# Antibody Fv designs against a Calditrichota YopX domain protein

The target was a YopX protein domain-containing protein from Calditrichota: MKHTFLYQEGVWKANGIFSDENRQDIEVNGQMDIRHVKNSWIAESFLEMQLKEPVQIMNRYQIDVPETEQPFLSWTALNMALGPTKGHFVVVGDTIFSLFQTSDGQRGSESFRKIDDQHYHNKGFLIENDKVVSCWEIGWKKNNAE

The starting heavy (HC) and light (LC) chains, each numbered sequentially, were: VH: QVQLQESGPGLVAPSQSLSITCTVSGFSLTFNFDNWVRQPPGKGLEWLGMILNSGSTSYNSALKSRLSISKDNSKSQVFLKMNSLHTDDTARYYCARGLGQRATYWGQGTTLTVSS VL: DIVLTQSPASLSASVGETVTITCRASGNISLFLAWYQQKQGKSPQLLVYYAESLADGVPSRFSGSGSGTQYSLKINSLQPEDFGSYYCQHSNDLSFTFGGGTKLEIK

Here is the predicted structure of the unmutated complex.
Amino acid sequence: MKHTFLYQEGVWKANGIFSDENRQDIEVNGQMDIRHVKNSWIAESFLEMQLKEPVQIMNRYQIDVPETEQPFLSWTALNMALGPTKGHFVVVGDTIFSLFQTSDGQRGSESFRKIDDQHYHNKGFLIENDKVVSCWEIGWKKNNAE
Amino acid sequence: QVQLQESGPGLVAPSQSLSITCTVSGFSLTFNFDNWVRQPPGKGLEWLGMILNSGSTSYNSALKSRLSISKDNSKSQVFLKMNSLHTDDTARYYCARGLGQRATYWGQGTTLTVSS
Amino acid sequence: DIVLTQSPASLSASVGETVTITCRASGNISLFLAWYQQKQGKSPQLLVYYAESLADGVPSRFSGSGSGTQYSLKINSLQPEDFGSYYCQHSNDLSFTFGGGTKLEIK
């Protein structure tokens, strides 16, 4: 399976739902900018939660891409809400899986399933102390404007 | 092509308020970050604040009490208001649009002089 | 808050020389650094983002590099149009920080 999300440079728009343990589902929108530099891919995401007072979450990935192809890609990120995080991306068929942890010991997982070259469906969750802290379902659409 | 143009009063007395308008043309359906940046004569760049498409704002913490940024998406305009002007606020004021957390497009700037 | 320290503050060089300008961050900024050029009397223009990606239309004689807290902008074979001021910039939590600037003058 050839992937486009992360594997090609570009800008993706986000629309979806975010939920935490104490709230109803919250609409989110945003974008991700993906660029490839020497030995790394940079992904900078911005999500805005549509609360009465909107809340913005930035997440900045640095994805290590070794010279030889590997079965997984290691990454580090800085998330406005979670602080430093680290994890791996693993490709299984039409899906890019991620396992990650925060510096405070929370663990999470997400998937990015390819619908077509311009559309991915993203589901994820974060766990702390055997409880689901948050989960999300986000559609990512590649921006072809400009 | 994306173009930004600032317009403002040019000269304002101390203790008064500044209002500057940035008009954006030629772009775009992407999620935008609109910034205000100033540059005092002979000095460097100082970020003032930003506004997103939704109207959400973020400000330079040192100036936050005096700043207000707003926008009118139907007219493609972004507004900067600064209260309680001092002579130290004399500068060239730029608006700049980022498609991420960088400023890709800049206006030509407009000069504000704060003088009695 | 991240503080960016540029060096040198001022630099004189001749056409054809190669120069390097540095930007030091007060903490790890993980390649999230941009460089801007401002010619005398003009608006700033983006040169480099994500530490080493060239903005559209920027000549290949410009290059960015660095990691962690230390970043550099290199200009190979200076041209007359390259003289002016250069600023590094980082963003954090929807706020921008600019370095103090480096003025590049013709010798």
């Amino acid at each position: 399976m050839k992937h486009t999300f992360l594997y090609q440079e570009g800008v993706w728009k986000a629309n979806g739902i975010f939920s935490d343990e104490n709230r109803q589902d919250i609409e989110v929108n945003g974008q991700m900018d993906i660029r490839h530099v020497k030995n790394s891919w940079i992904a900078e995401s911005f999500l805005e939660m549509q609360l009465k007072e909107p809340v913005q979450i930035m997440n900045r990935y640095q994805i290590d891409v070794p010279e030889t192809e590997q079965p997984f890609l290691s990454w580090t990120a800085l998330n406005m809400a979670l602080g430093p995080t680290k994890g791996h991306f693993v490709v299984v068929g039409d899906t890019i899986f991620s396992l990650f942890q925060t510096s405070d010991g929370q663990r999470g997982s997400e998937s990015f399933r390819k619908i077509d070259d311009q559309h991915y469906h993203n589901k994820g969750f974060l766990i702390e102390n055997d409880k689901v802290v948050s989960c999300w379902e986000i559609g990512w659409k590649k921006n072809n404007a400009e | 092509q994306v173009q930004l143009q600032e317009s403002g009063p040019g000269l304002v007395a101390p203790s008064q308020s500044l209002s500057i308008t940035c008009t954006v043309s030629g772009f775009s359906l992407t999620f935008n970050f609109d910034n205000w940046v100033r540059q005092p004569p002979g000095k460097g760049l100082e970020w003032l604040g930003m506004i997103l498409n939704s109207g959400s704002t973020s400000y330079n913490s040192a100036l936050k009490s005096r700043l207000s940024i707003s926008k009118d998406n139907s007219k493609s305009q972004v507004f900067l208001k600064m209260n309680s002007l001092h002579t130290d606020d004399t500068a060239r004021y730029y608006c700049a649009r980022g498609l991420g957390q960088r400023a890709t497009y800049w206006g030509q700037g407009t000069t504000l002089t704060v003088s009695s | 808050d991240i503080v960016l320290t540029q060096s040198p503050a001022s630099l004189s060089a001749s056409v054809g020389e190669t120069v390097t300008i540095t930007c030091r961050a007060s903490g790890n900024i993980s390649l999230f650094l941009a460089w801007y050029q401002q010619k005398q009397g003009k608006s700033p223009q983006l040169l480099v983002y994500y530490a080493e990606s060239l903005a559209d239309g920027v000549p290949s004689r410009f290059s960015g590099s660095g990691s962690g807290t230390q970043y550099s902008l290199k200009i190979n074979s200076l041209q007359p149009e390259d003289f002016g001021s250069y600023y590094c910039q980082h963003s954090n939590d929807l706020s921008f920080t600019f370095g103090g600037g480096t003025k590049l003058e013709i010798k």

Every structure and change in binding here was computed, not measured.

## HC p.Gln101Ser + p.Thr104Gly, LC p.Glu52Ser

With these swaps, the complex was predicted to form far less readily. In the parent, HC Gln101 had hydrogen-bonded to target Arg60, while LC Glu52 had lain against target Val37 and bonded to the Lys38 backbone. HC Thr104 had no steady contact. No reliable pose emerged, so we could not tell which shorter residue mattered.

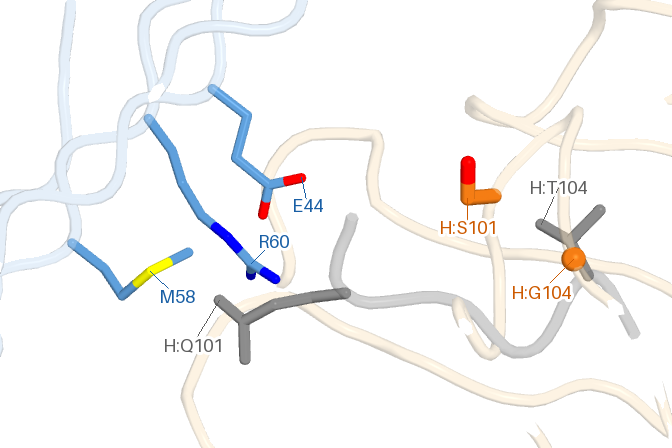
HC p.Gln101Ser + p.Thr104Gly are overlaid on the parent's pose near target Glu44, Met58 and Arg60, with old side chains gray, new ones orange and target residues blue. Each close-up shows one of several predicted models, with close polar atoms joined by dashes; the text follows the consensus of the predictions, so the two can differ.

## HC p.Leu29Phe + p.Leu52Trp + p.Gln101Ser, LC p.Ser30Leu

This mutant was expected to bind far more avidly, and it became the parent. HC Phe29 reached target Val11 and Ala145, where leucine had made no steady contact. HC Trp52 covered target Phe46 and Gln56, as leucine had. HC Ser101 gave up target Arg60 but hydrogen-bonded to Glu44 through both backbone and side chain, so serine alone hardly explained the previous result. LC position 30 went from grazing target Gln62 to resting on Ala77 and Leu78. Added hydrophobic burial and hydrogen bonding plausibly shared the credit.

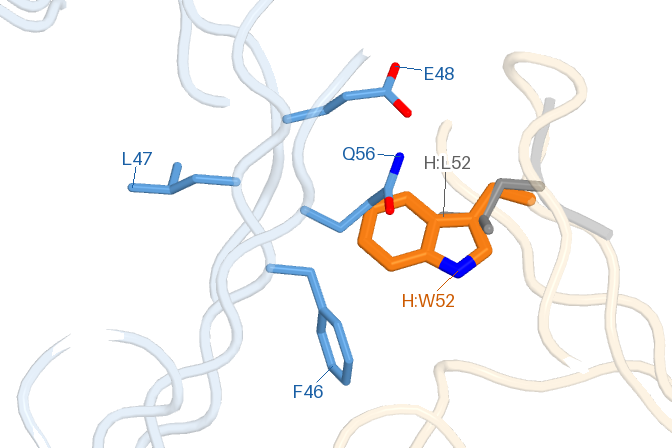
HC p.Leu52Trp is shown beside target Phe46, Glu48 and Gln56.

## HC p.Asn53Leu + p.Leu99Arg + p.Arg102Glu

Here the modelled association deteriorated sharply. HC Arg99 turned simple contact with target Asp33 into a salt bridge, though close to the positive Arg35. HC Glu102 paired with target Arg35 instead of Asp33, and HC position 53 stayed unengaged. The pairings looked sensible, yet the pose shifted: HC Phe33 left target Phe46, and LC Tyr50 lost its bond to target Asp33.

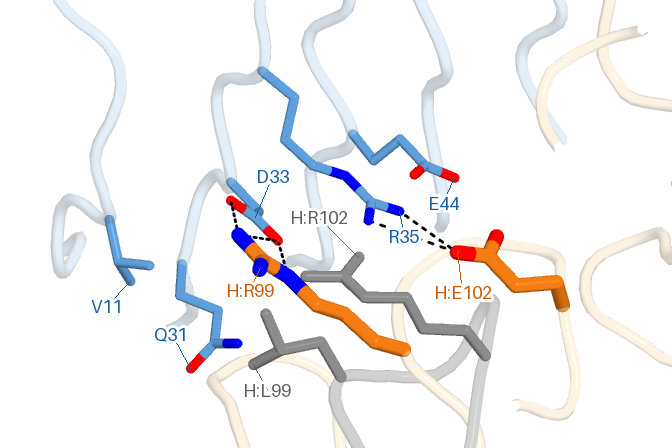
HC p.Leu99Arg + p.Arg102Glu are shown near target Asp33, Arg35 and Glu44.

## HC p.Thr30Trp + p.Phe31Tyr + p.Gly100Asn, LC p.Glu52Arg

Edited this way, the binder was predicted to bind much less strongly, and its placement was uncertain. HC Thr30 and Gly100 had only brushed the target, while HC Phe31 had leaned on target Gln31 and Phe46. Larger residues may have crowded these spots, and LC Arg52 reversed a charge beside target Lys38.

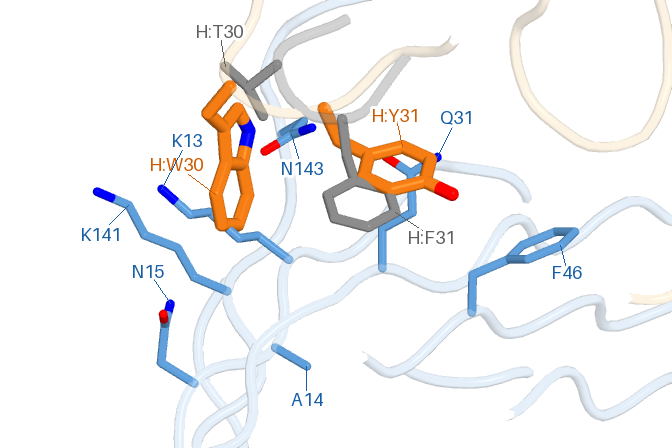
HC p.Thr30Trp + p.Phe31Tyr are overlaid on the parent's pose near target Lys13, Gln31 and Phe46.

## HC p.Phe33Gly + p.Leu99Tyr, LC p.Tyr50Phe

For this design, computed binding strength shrank greatly, leaving no trustworthy pose. HC Gly33 removed a ring from target Phe46, and HC Tyr99 added bulk beside target Asp33. LC Phe50 lacked the hydroxyl that had bonded to target Asp33 and Glu44. Either loss could have hurt.

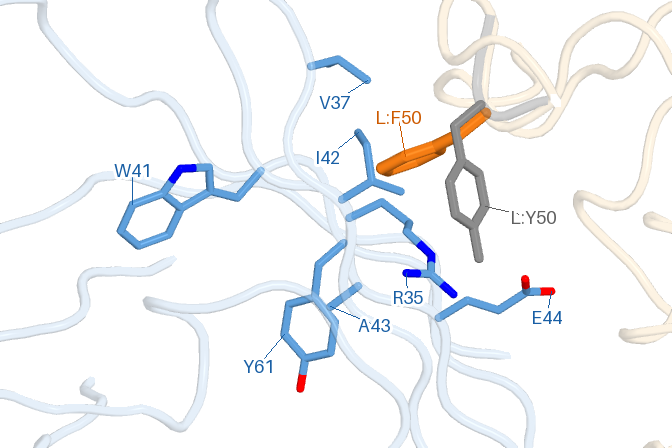
LC p.Tyr50Phe is overlaid on the parent's pose near target Arg35, Ile42 and Glu44.

## HC p.Phe33Trp + p.Arg102His, LC p.Tyr50Lys + p.Ser53Thr

Together, these swaps appeared to disfavor predicted binding heavily, and no pose was convincing. HC Arg102 had salt-bridged target Asp33, which mostly neutral histidine would do poorly. LC Lys50 put a positive charge where a ring had met target Arg35 and Ile42. The other swaps enlarged a contact with target Phe46 and a marginal one near Val37.

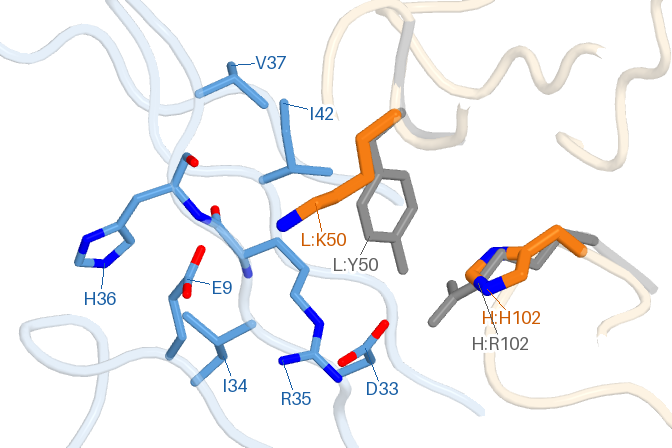
LC p.Tyr50Lys and HC p.Arg102His are overlaid on the parent's pose near target Asp33, Arg35 and Ile42.

## LC p.Phe32Leu + p.Glu52Thr + p.Ser53Asn

This complex was predicted to form much less readily, with no dependable geometry. LC Phe32 had spanned target Ile42, Glu44 and Arg60, a surface leucine might cover less well. LC Thr52 was perhaps too short to reach the target Lys38 backbone, while LC Ser53 had contributed little contact.

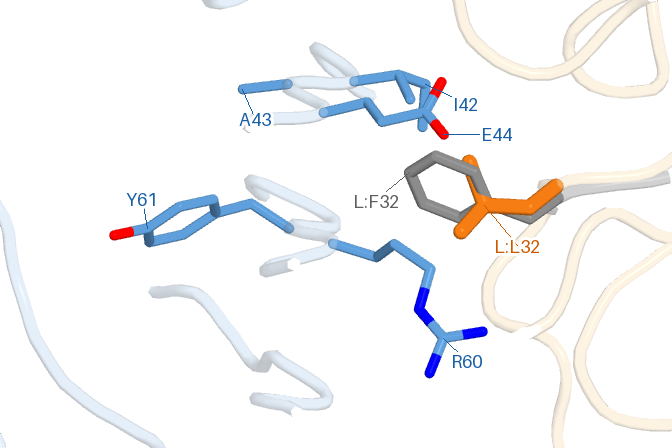
LC p.Phe32Leu is overlaid on the parent's pose near target Ile42, Glu44 and Arg60.

## HC p.Trp52Gln, LC p.Tyr50Leu + p.Leu94Phe

This mutant was expected to bind far less avidly than the parent. HC Gln52 hydrogen-bonded to target Gln56 but abandoned Phe46. LC Leu50 still touched target Arg35 and Ile42 but could not bond to Asp33 or Glu44. HC Ser101 also lost its backbone bond to target Glu44. LC Phe94 added contact with target Gln56, apparently too little to compensate.

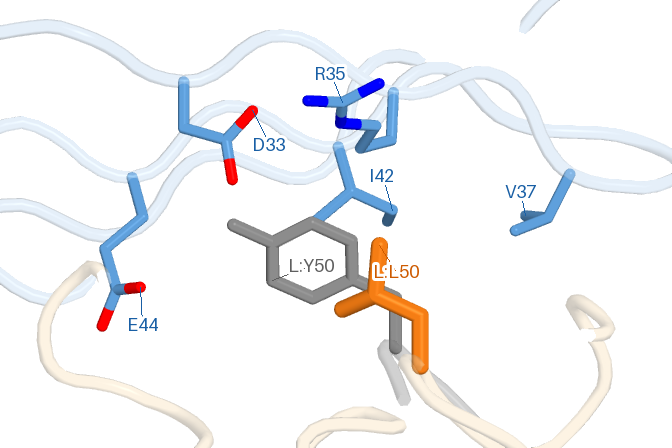
LC p.Tyr50Leu is shown among target Asp33, Arg35, Ile42 and Glu44.

## HC p.Arg102Met, LC p.Leu30Met + p.Phe32Asp

Modelled association fell steeply, and the Fv found no clear position. HC Met102 could not keep the salt bridge to target Asp33. LC Asp32 replaced a ring with a negative charge beside target Glu44, a likely repulsion. LC Met30 seemed milder, remaining hydrophobic near target Leu78.

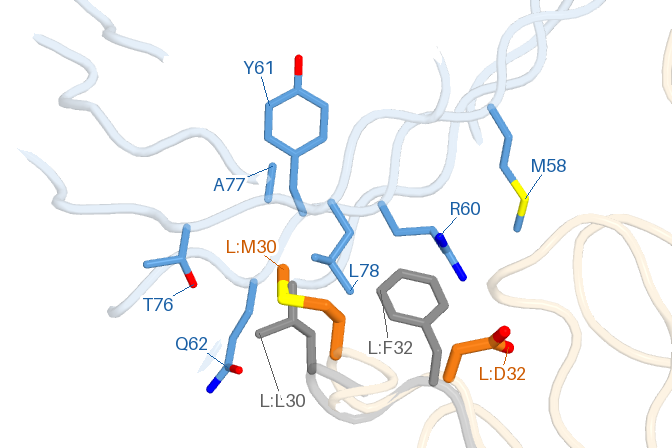
LC p.Leu30Met + p.Phe32Asp are overlaid on the parent's pose near target Arg60, Ala77 and Leu78.

## HC p.Trp52Tyr, LC p.Phe32His + p.Asp93Trp

So edited, the Fv was predicted to bind far less strongly, without a credible pose. HC position 52 and LC position 32 stayed aromatic but changed shape and polarity, facing target Phe46 and Ile42 respectively. LC Trp93 removed the acid that had salt-bridged target Arg60, perhaps the more serious loss.

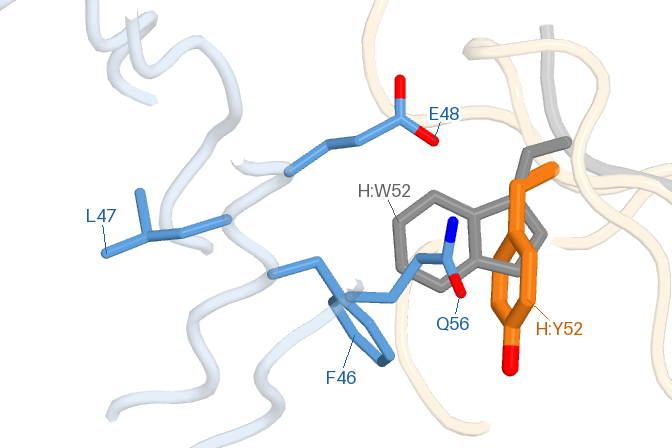
HC p.Trp52Tyr is overlaid on the parent's pose near target Phe46, Glu48 and Gln56.

## HC p.Phe27Met + p.Phe29Asn, LC p.Phe32Trp + p.His90Tyr

Computed binding strength dropped a long way. HC Asn29 surrendered the hydrophobic contacts with target Val11 and Ala145. LC Trp32 kept phenylalanine's partners, while HC Met27 and LC Tyr90 lost faint contacts. Despite gains elsewhere, HC Trp52 left target Phe46, and HC Ser54 and Ser56 lost their bonds to target Glu48 and Gln56. The damage seemed to spread beyond the swapped positions.

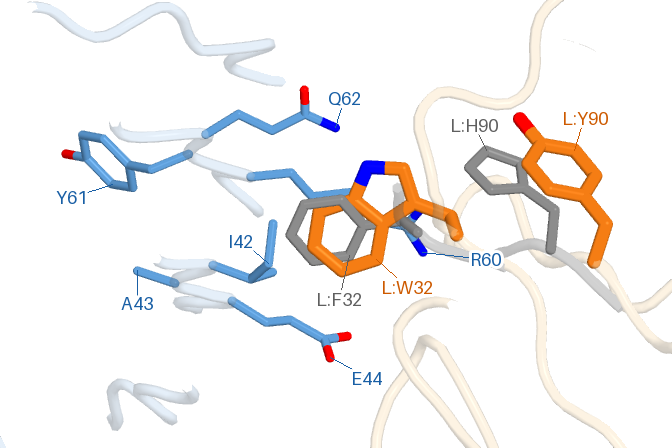
LC p.Phe32Trp + p.His90Tyr are shown near target Ile42, Glu44 and Arg60.

## HC p.Phe29Ala + p.Ser54Tyr + p.Gly100Asp, LC p.Asp93Tyr

As a set, these swaps appeared strongly unfavorable to predicted binding, and the pose was unresolved. They removed the HC ring on target Val11, the small HC serine bonded to target Glu48, and the LC acid paired with target Arg60. HC Asp100 may also have repelled target Glu44.

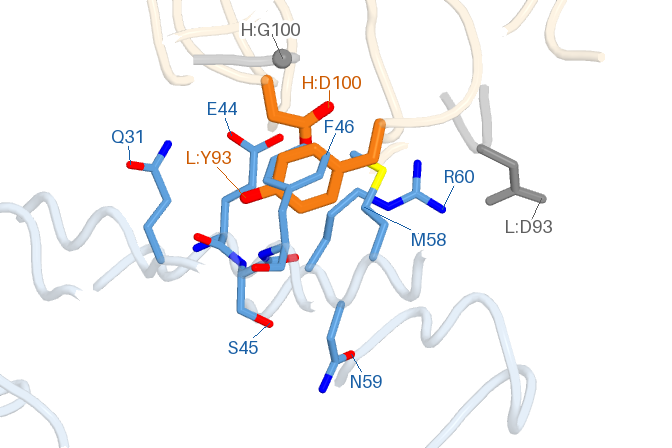
LC p.Asp93Tyr and HC p.Gly100Asp are overlaid on the parent's pose near target Glu44 and Arg60.

## HC p.Trp52Gln + p.Ser56Glu, LC p.Tyr49Asp

This complex was predicted to form less readily. HC Gln52 again bonded to target Gln56 but missed Phe46, and HC Glu56 touched target Gln56 without serine's hydrogen bond. LC Asp49 traded ring contact with target Arg35 for a salt bridge, but sat near the like-charged Asp33. A new bridge from HC Arg102 to target Glu44 apparently did not offset this.

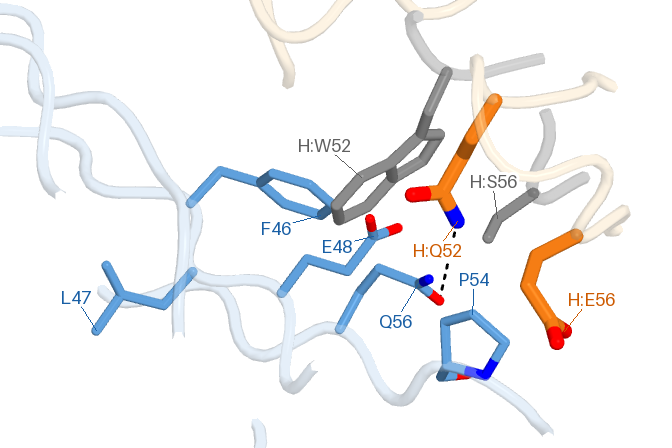
HC p.Trp52Gln + p.Ser56Glu are shown near target Phe46, Glu48 and Gln56.

## HC p.Phe27Gln + p.Arg102Tyr, LC p.Tyr50Phe + p.Leu94Lys

This mutant was expected to bind much less avidly and could not be placed reliably. HC Tyr102 and LC Phe50 lacked the charge and hydroxyl that had engaged target Asp33. LC Lys94 brought a charge to hydrophobic target Phe46 and Met80, probably a poor match. HC Phe27 had been peripheral.

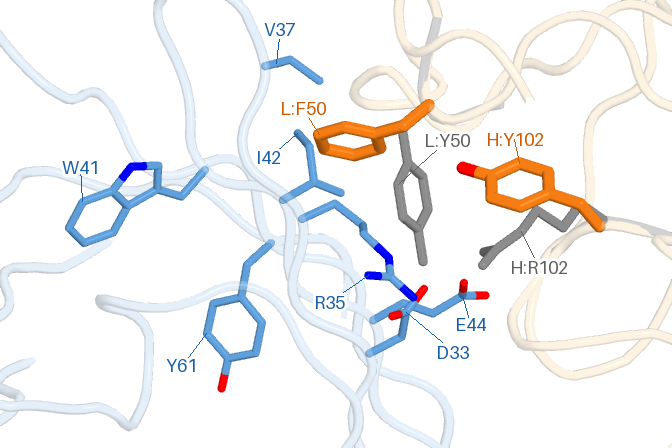
LC p.Tyr50Phe and HC p.Arg102Tyr are overlaid on the parent's pose near target Asp33, Arg35 and Glu44.

## HC p.Gly100Val + p.Arg102Asp, LC p.Leu30Thr

Modelled association weakened greatly, with no settled pose. HC Asp102 put an acid where arginine had paired with target Asp33. HC Val100 may have crowded the loop beside target Glu44, and LC Thr30 offered less hydrophobic surface to target Ala77 and Leu78.

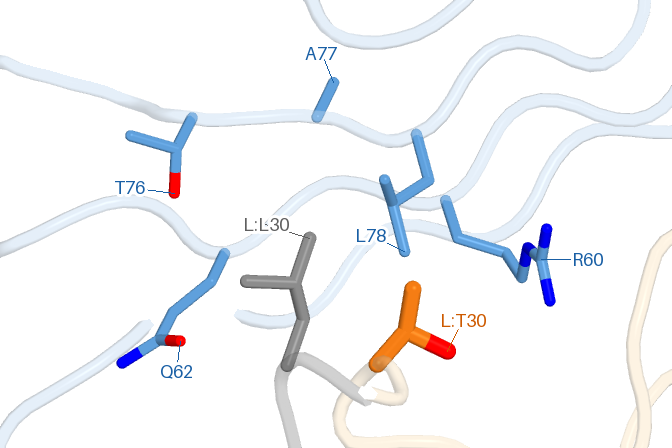
LC p.Leu30Thr is overlaid on the parent's pose near target Thr76, Ala77 and Leu78.

## HC p.Phe31Asp + p.Thr57Ala + p.Leu99Arg

With these swaps, the Fv was predicted to bind far more strongly, and they were kept. HC Arg99 salt-bridged target Asp33 as before, but this time HC Arg102 remained and bridged target Glu44. The HC Gly100 backbone also bonded to target Glu44. Matching both acids plausibly helped, although no swap was tested alone. HC Asp31 lost phenylalanine's contacts with target Gln31 and Phe46, and HC position 57 stayed unengaged, so contacts explained no benefit from either.

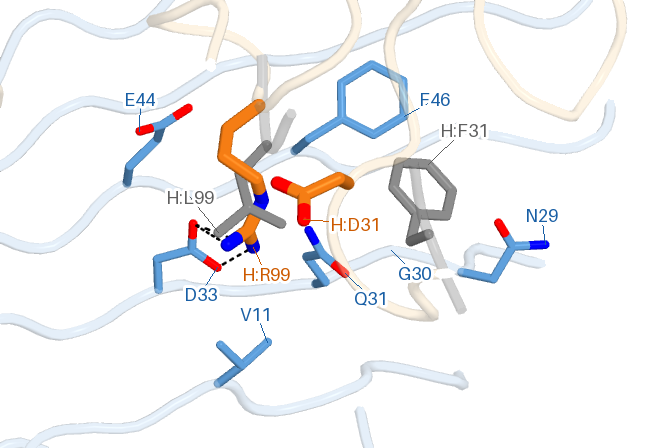
HC p.Leu99Arg + p.Phe31Asp are shown near target Gln31, Asp33, Glu44 and Phe46.

## What the predictions favored

That design was the best overall, with a confidently modelled interface and far stronger predicted binding than the start. It carried HC p.Leu29Phe + p.Phe31Asp + p.Leu52Trp + p.Thr57Ala + p.Leu99Arg + p.Gln101Ser and LC p.Ser30Leu.

Its sequence was: VH: QVQLQESGPGLVAPSQSLSITCTVSGFSFTDNFDNWVRQPPGKGLEWLGMIWNSGSASYNSALKSRLSISKDNSKSQVFLKMNSLHTDDTARYYCARGRGSRATYWGQGTTLTVSS VL: DIVLTQSPASLSASVGETVTITCRASGNILLFLAWYQQKQGKSPQLLVYYAESLADGVPSRFSGSGSGTQYSLKINSLQPEDFGSYYCQHSNDLSFTFGGGTKLEIK

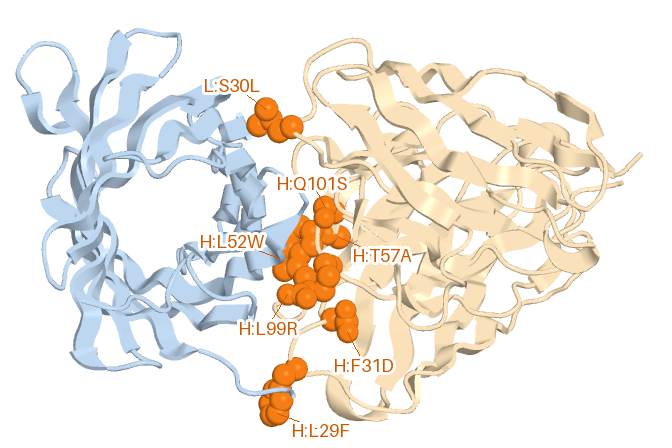
The final complex shows the target in pale blue, the binder in pale orange, and side chains changed from the start as orange spheres.

Because swaps always came in groups, these preferences remained inferences. The predictions favored arginines at HC 99 and 102 for target Asp33 and Glu44, with small HC Gly100 and Ser101 hydrogen-bonding to the latter. Target Phe46 suited hydrophobic cover from HC Phe33, HC Trp52 and LC Leu94, while nearby Glu48 accepted a bond from HC Ser54.

Around target Arg35, Ile42 and Arg60, the models favored the rings of LC Phe32, Tyr49 and Tyr50, including the last one's hydroxyl. They also favored acidic LC Asp93 opposite target Arg60, LC Glu52 at the target Lys38 backbone, and hydrophobic LC Leu30 on target Ala77 and Leu78.

Designs fared worse when they removed HC Arg102, replaced HC Gly100, or altered those three LC rings or HC Trp52. A new salt bridge was not enough when the surrounding contacts gave way.